The target is an exonuclease from the TACK group of archaea, or possibly one domain of it. The site is a largely hydrophobic helical surface, bordered by loops and by the acidic face of another helix.

Target sequence: MLAVVIHNIYSSVKLVEAVDVYLEFPEVDILVISKAVSSAAQSGVPEAEKKAYLRGRRVLYVPNLEDVVEVLNLDRLYMIVPKRLGKSTFDPEVIRKELVDRRIGLVFTGGDMSFTSAELSLGIPTSLGFNELLPASSLMAISLFLLYPKI

The starting design is a 71-residue minibinder: MEEELTDEEIRRLARLFRAFFRAFRDLLDEYPDDEDDVDYARDFFQRHFGRKYRRFRRALRRRRRRRRRRR

Predicted starting complex, target first:
Amino acid sequence: MLAVVIHNIYSSVKLVEAVDVYLEFPEVDILVISKAVSSAAQSGVPEAEKKAYLRGRRVLYVPNLEDVVEVLNLDRLYMIVPKRLGKSTFDPEVIRKELVDRRIGLVFTGGDMSFTSAELSLGIPTSLGFNELLPASSLMAISLFLLYPKI
Amino acid sequence: MEEELTDEEIRRLARLFRAFFRAFRDLLDEYPDDEDDVDYARDFFQRHFGRKYRRFRRALRRRRRRRRRRR
Repeated sequence: MLAVVIHNIYSSVKLVEAVDVYLEFPEVDILVISKAVSSAAQSGVPEAEKKAYLRGRRVLYVPNLEDVVEVLNLDRLYMIVPKRLGKSTFDPEVIRKELVDRRIGLVFTGGDMSFTSAELSLGIPTSLGFNELLPASSLMAISLFLLYPKI
Repeated sequence: MEEELTDEEIRRLARLFRAFFRAFRDLLDEYPDDEDDVDYARDFFQRHFGRKYRRFRRALRRRRRRRRRRR
């Protein structure tokens, strides 16, 4: 079971861009939105729910990142972070093997701020090798194509 | 033998490349002095997505030719 999480998101436009990426990957079981703020909360989350509903796909909103682990009973959470913060490198072969019998979440921050210390303790900070924080939709697309490269 | 891309596959690849080029543009706009990260992103793209990108571009050229003939 694979979940993708958009965490700490402020912009409805950026949230919808990430939703559009999710919708192109039927291999992902659910999109979770945690800690939406500002226009993301007011218009982005309703739009995400509508787009997913029309496509028969699941979207869930939770207020905090720790709720994702509890609600989905995740075995492991990979937080996609810049290279300096990574304790490991994103390894699609390892993650594919875990997905055979584990419940895995990939987390992408949607804001300019990184994860808090408490949030980092929820899982494994993991890098794609970029020095800077890239947009959540970009990191999601890259990660998912690395996991499901058959095209 | 390389199979022709379906319309669904073309749409999925378009999402990937849009997302990647947006990230690349953001690196150039917001971190113009970080040449290492720009070089890394270029090399990453070429290594993992270069073949897919060339295949995608060929598929778009074929799609435009079909549409012109049907008009």

Two binder helices lie across target I142, F145 and L146. Arginines on the first pair with target E17 and E24, while the connecting loop and the start of the second meet the target loop around F130. All the structures and effects described here come from computation, and none has been checked by experiment.

We begin with A23→G and D26→I, both in the first helix, which together give a better predicted binder. A23 rests against target L134, whereas the glycine makes a backbone hydrogen bond to target S138, perhaps because the helix can come closer. The isoleucine gives target P135 a nonpolar partner where the aspartate only grazed it. Either mutation could be responsible, and both go forward in the current lead.

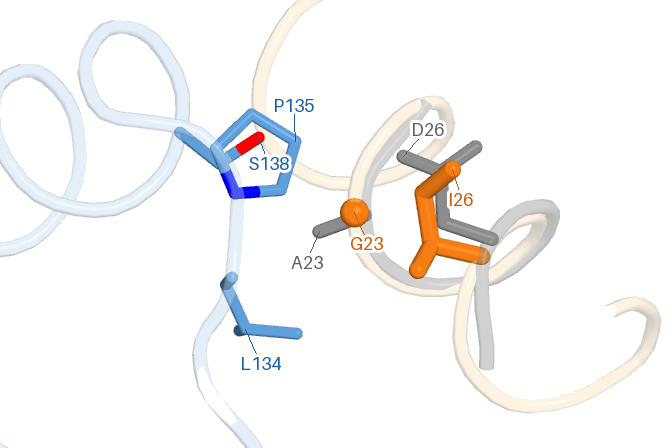
A23→G and D26→I beside target L134, P135 and S138, with old side chains gray, new ones orange and target residues blue. These views use one predicted model apiece and draw its polar contacts as dashes; the text counts only contacts that most of the models share.

With F20→I, in the same helix, predicted binding is improved. Both side chains sit against target I142, but the neighbors adjust: binder L16, F17 and F24 pick up target F25, F145 and F130, respectively. The smaller side chain may let the helix settle more snugly, outweighing losses that include the salt bridge from binder R12 to target E27. I20 is kept.

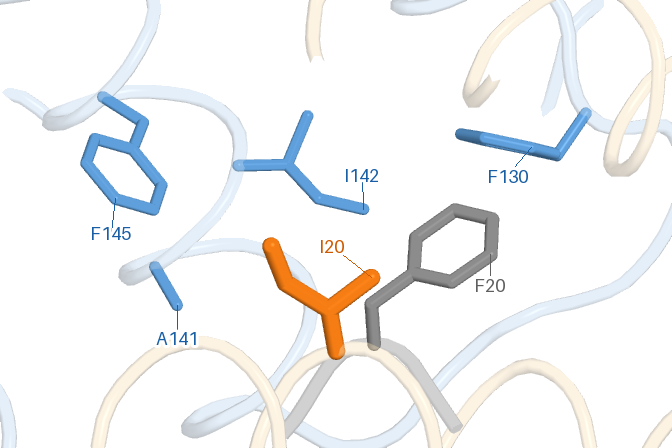
F20→I among target F130, A141, I142 and F145.

In the second helix, F49→V makes a far poorer predicted binder. The phenylalanine spans target I142, F145 and L146, while valine scarcely reaches F145, and binder L13 loses that target ring too. The short side chain probably leaves a hole in the hydrophobic center of the interface, so F49 stays.

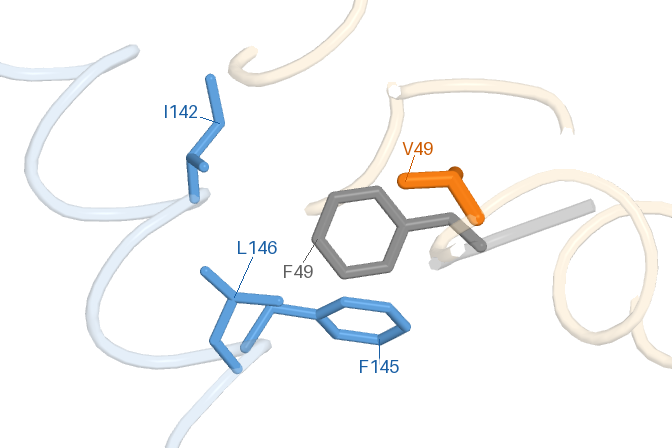
F49→V opposite target I142, F145 and L146.

Combining I20→G with I26→M sharply reduces predicted binding. Glycine gives up the contact with target I142 and only brushes S138, whereas methionine retains target P135 and adds L134. The glycine is the likelier culprit, since it removes hydrophobic bulk and tends to loosen a helix, though the pair cannot prove that. Neither is retained.

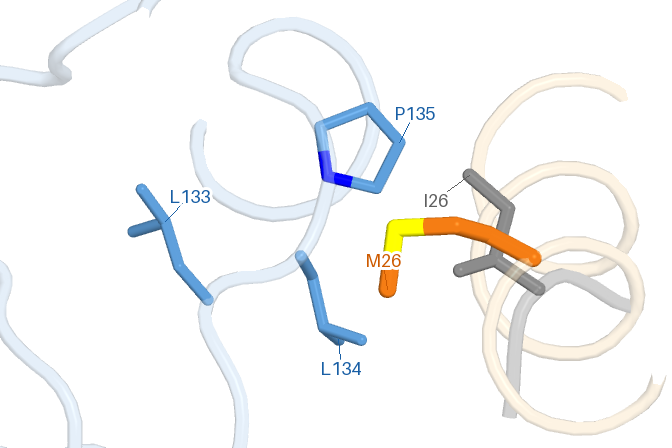
I26→M beside target L133, L134 and P135.

D34→L, in the binder's loop, is expected to hurt. The aspartate sits near the like charge of target E132, but it also hydrogen-bonds to target N131. Leucine leans on E132 without making that bond, and binder D37 trades its bonds to the backbone of target N131 and E132 for one to the N131 side chain. The original polar network seems worth more than relief from the repulsion, and D34 remains.

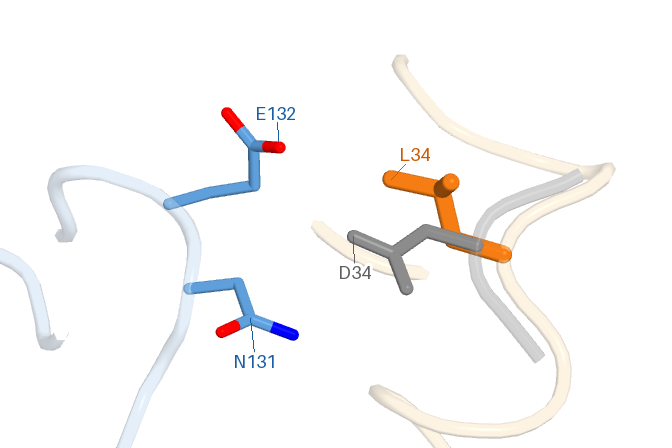
D34→L next to target N131 and E132.

The variant carrying E9→I and F44→L is a much poorer predicted binder. Position 9, early in the first helix, goes from no stable contact to a glancing one with target I151. In the second helix, F44 bridges target F130 and I142, but leucine reaches only F130, and binder A41 loses its contact there. Breaking that bridge plausibly explains the drop, although F44→L is not tested alone. The current lead stands.

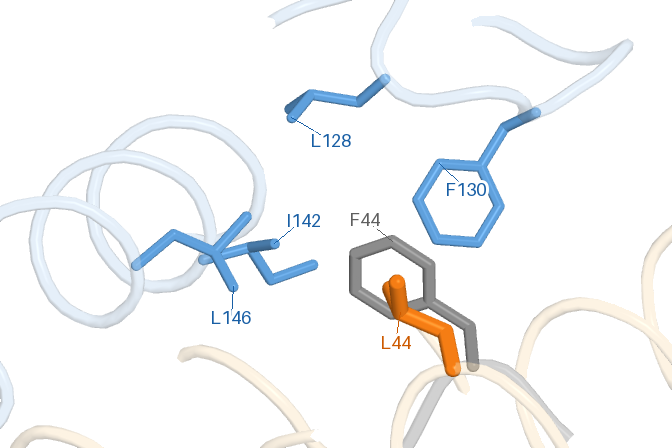
F44→L amid target L128, F130, I142 and L146.

K52→T leaves predicted binding essentially unchanged. This second-helix lysine lies along target F145 and P149, and threonine holds on to F145 alone. The proline contact therefore appears dispensable, but with nothing gained the lysine stays.

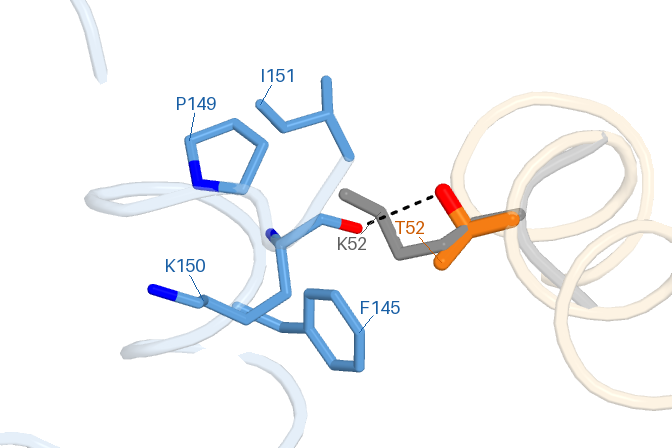
K52→T near target F145, P149, K150 and I151.

When F49→A is paired with K52→R, predicted binding is reduced. Arginine preserves the lysine's contacts, while alanine touches target F145 but abandons I142 and L146, which again points to the missing ring. Binder F44 now reaches target L146, possibly one reason the penalty is milder than with valine. Both mutations are dropped.

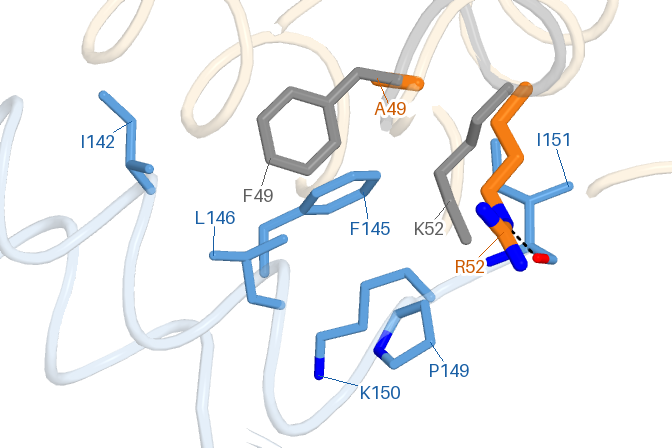
F49→A and K52→R with target I142, F145, L146 and P149.

R12→A with L27→R, at opposite ends of the first helix, yields a poorer predicted binder and is set aside. Alanine all but loses target E24. The new arginine still lies against target E132 and L134, but it brings a charge beside a hydrophobic side chain without forming a salt bridge to the glutamate. Binder I26 also comes off target P135, and hydrogen bonds to target S137 and N131 disappear. Either mutation may contribute.

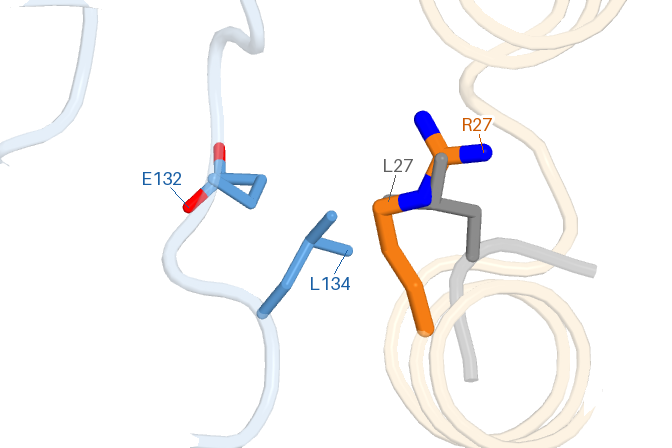
L27→R against target E132 and L134.

Together, I20→N and Y31→L are expected to hurt badly. In the current lead, I20 covers target I142 and the loop residue Y31 rests on target E132. The variant cannot be placed reliably on the target, so there are no new contacts to interpret. Burying a polar amide at position 20 would be costly, but the loop mutation may share the blame. Neither goes forward.

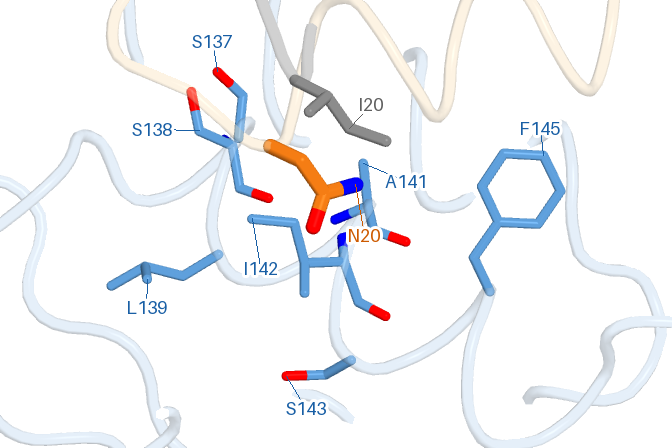
I20→N, with the variant laid onto the earlier design's pose, near target S138, A141, I142 and F145.

Y31→F makes no appreciable difference to predicted binding. Phenylalanine meets target E132 just as tyrosine does, suggesting that the ring supplies the contact and the hydroxyl adds little. The current lead keeps its tyrosine.

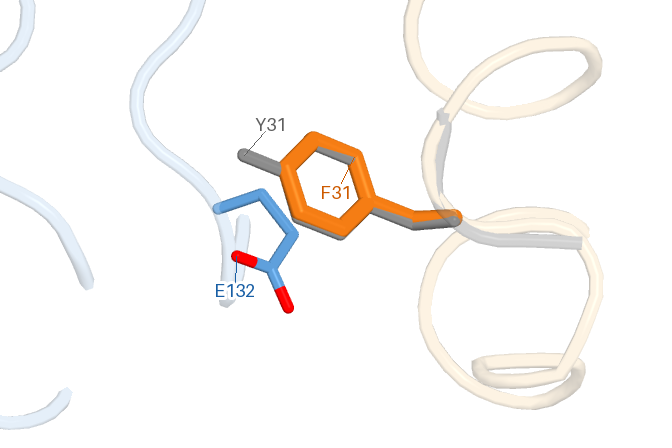
Y31→F beside target E132.

With F49→P, predicted binding is greatly reduced. Proline makes no lasting contact in place of the ring's hold on target I142, F145 and L146, and, lacking a backbone NH, it probably distorts the second helix. The disturbance reaches the first helix, where binder R15 and R22 lose packing against target E24 and E17. F49 is retained.

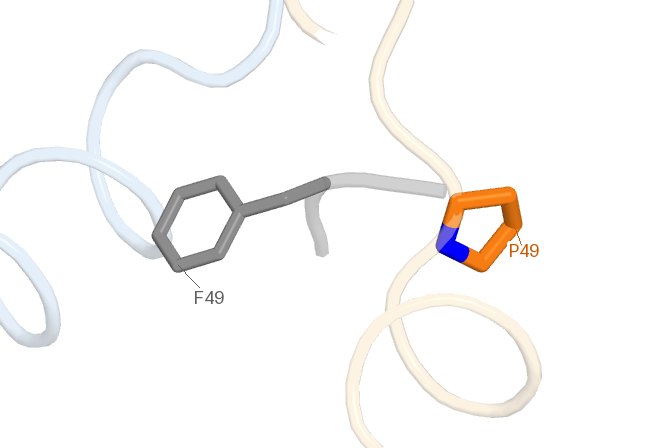
F49→P, with the old binder laid onto the new pose.

The pair I20→V and R55→K produces a poorer predicted binder. Valine still meets target I142 and adds F145, although binder F17 loses that ring. In the second helix, binder R55 only skims target I151, and lysine has no persistent partner. The contacts do not clearly explain the decline, though valine may fill its space less well than isoleucine. The pair is discarded.

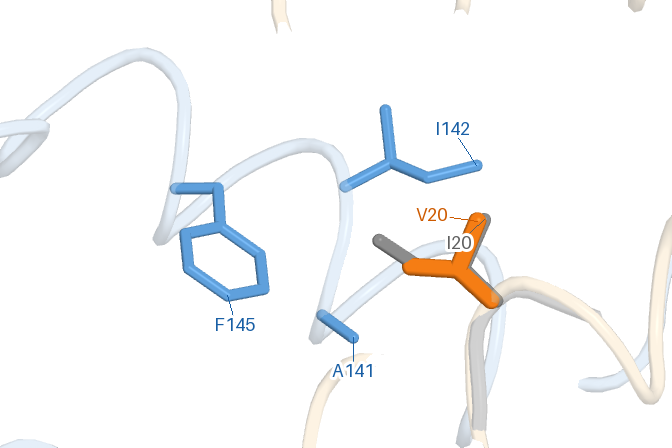
I20→V facing target A141, I142 and F145.

E9→Q and L16→Q, both in the first helix, reduce predicted binding severely. Position 9 has no regular target partner before or after. Q16 keeps the leucine's contacts with target E24, F25 and F145, and even adds a hydrogen bond to the E24 backbone. That bond probably cannot repay the cost of stripping water from an amide between aromatic rings. The current lead is unchanged.

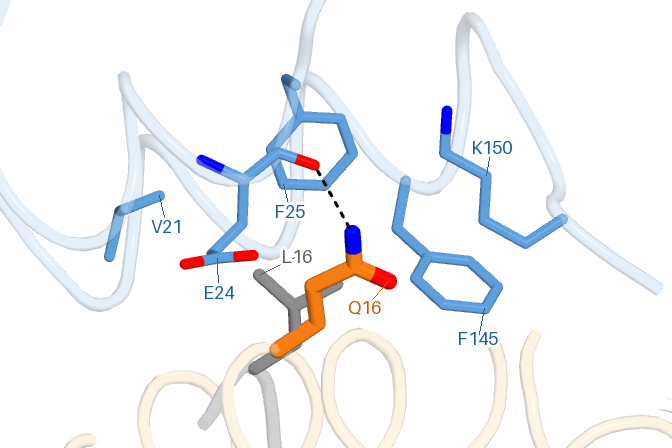
L16→Q among target V21, E24, F25 and F145.

Introducing R12→Y and D37→Y is expected to hurt. Y12 extends beyond the arginine's partner, target E24, to F25, F145, K150 and I151. At the start of the second helix, Y37 keeps the aspartate's hydrogen bond to the backbone of target E132 but loses the one to N131, and binder D34 also loses its bond to that asparagine. The extra packing apparently fails to offset the damaged polar network, though the effects cannot be separated. Neither tyrosine is adopted.

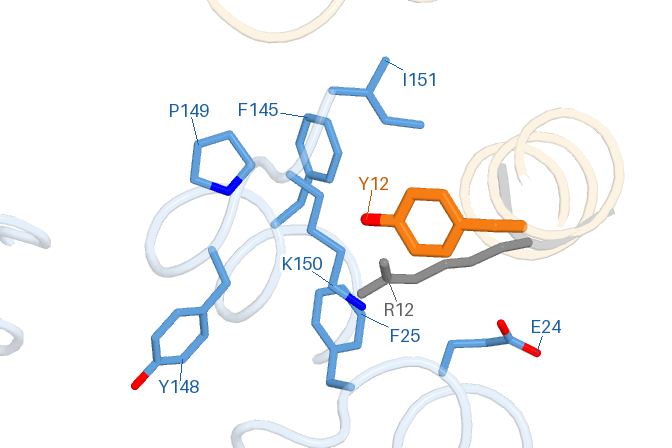
R12→Y with target E24, F25, F145, K150 and I151.

Predicted binding is about the same with R15→K and F24→Y in the first helix. Lysine maintains the arginine's salt bridge to target E24, and tyrosine takes over the aromatic contact with target F130. Binder F17 slips off target F145, but both mutations preserve the local chemistry, which may be why they are tolerated. They are not carried forward.

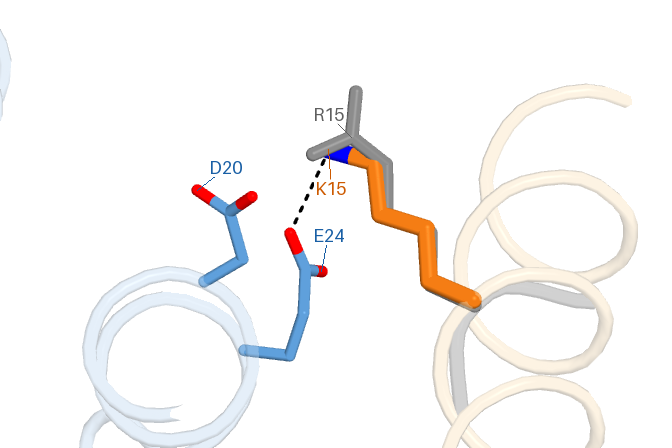
R15→K near target D20 and E24.

E9→Q combined with L16→I gives a better predicted binder. Q9 now lies against target I151, where the glutamate had no stable contact. I16 lets go of target E24 but keeps F25 and F145, and binder I20 gains target A141. Because the earlier E9→Q variant differs only in having glutamine at 16, the comparison strongly favors the hydrophobic isoleucine there. It does not tell us which mutation supplies the gain over the current lead. Both are kept.

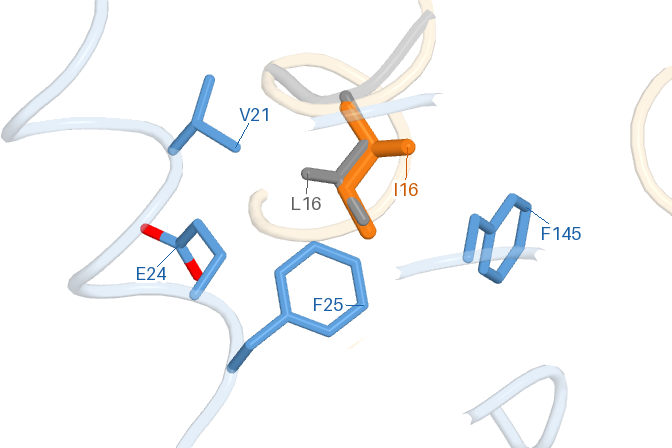
L16→I among target V21, E24, F25 and F145.

This variant is the best of the run, carrying E9→Q, L16→I, F20→I, A23→G and D26→I. It is a far better predicted binder than the starting design, and its interface is modelled with confidence.

Its sequence is: MEEELTDEQIRRLARIFRAIFRGFRILLDEYPDDEDDVDYARDFFQRHFGRKYRRFRRALRRRRRRRRRRR

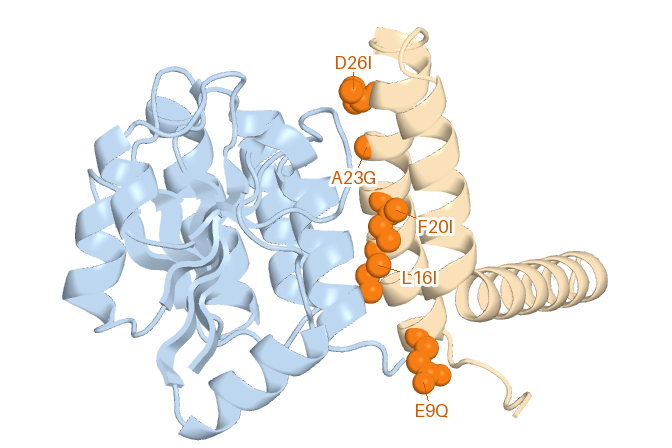
The whole final complex, with the target pale blue, the binder pale orange and side chains that differ from the start as orange spheres.

The predictions favor a well-fitted hydrophobic center over target F25, F130, I142, F145 and L146. On the binder's second helix, that means phenylalanine at 49 and probably at 44, each spanning neighboring target side chains. On the first, it means medium-sized aliphatic residues at 16 and 20, with isoleucine at both in the best design. Glycine at 23 and isoleucine at 26 are favored as a pair, facing target S138 and P135.

Around that center, the preferred designs keep binder D34 and D37 hydrogen-bonded to the target's N131–E132 loop, and positive side chains at binder 15 and 22 opposite target E24 and E17. There is some latitude at binder 52, between lysine and arginine at 15, and between phenylalanine and tyrosine at 24 and 31. The things to avoid appear to be small residues or proline at 49, polar side chains at 16 or 20, shrinking 20 below isoleucine, and trading the hydrogen bonds to the target loop for extra bulk.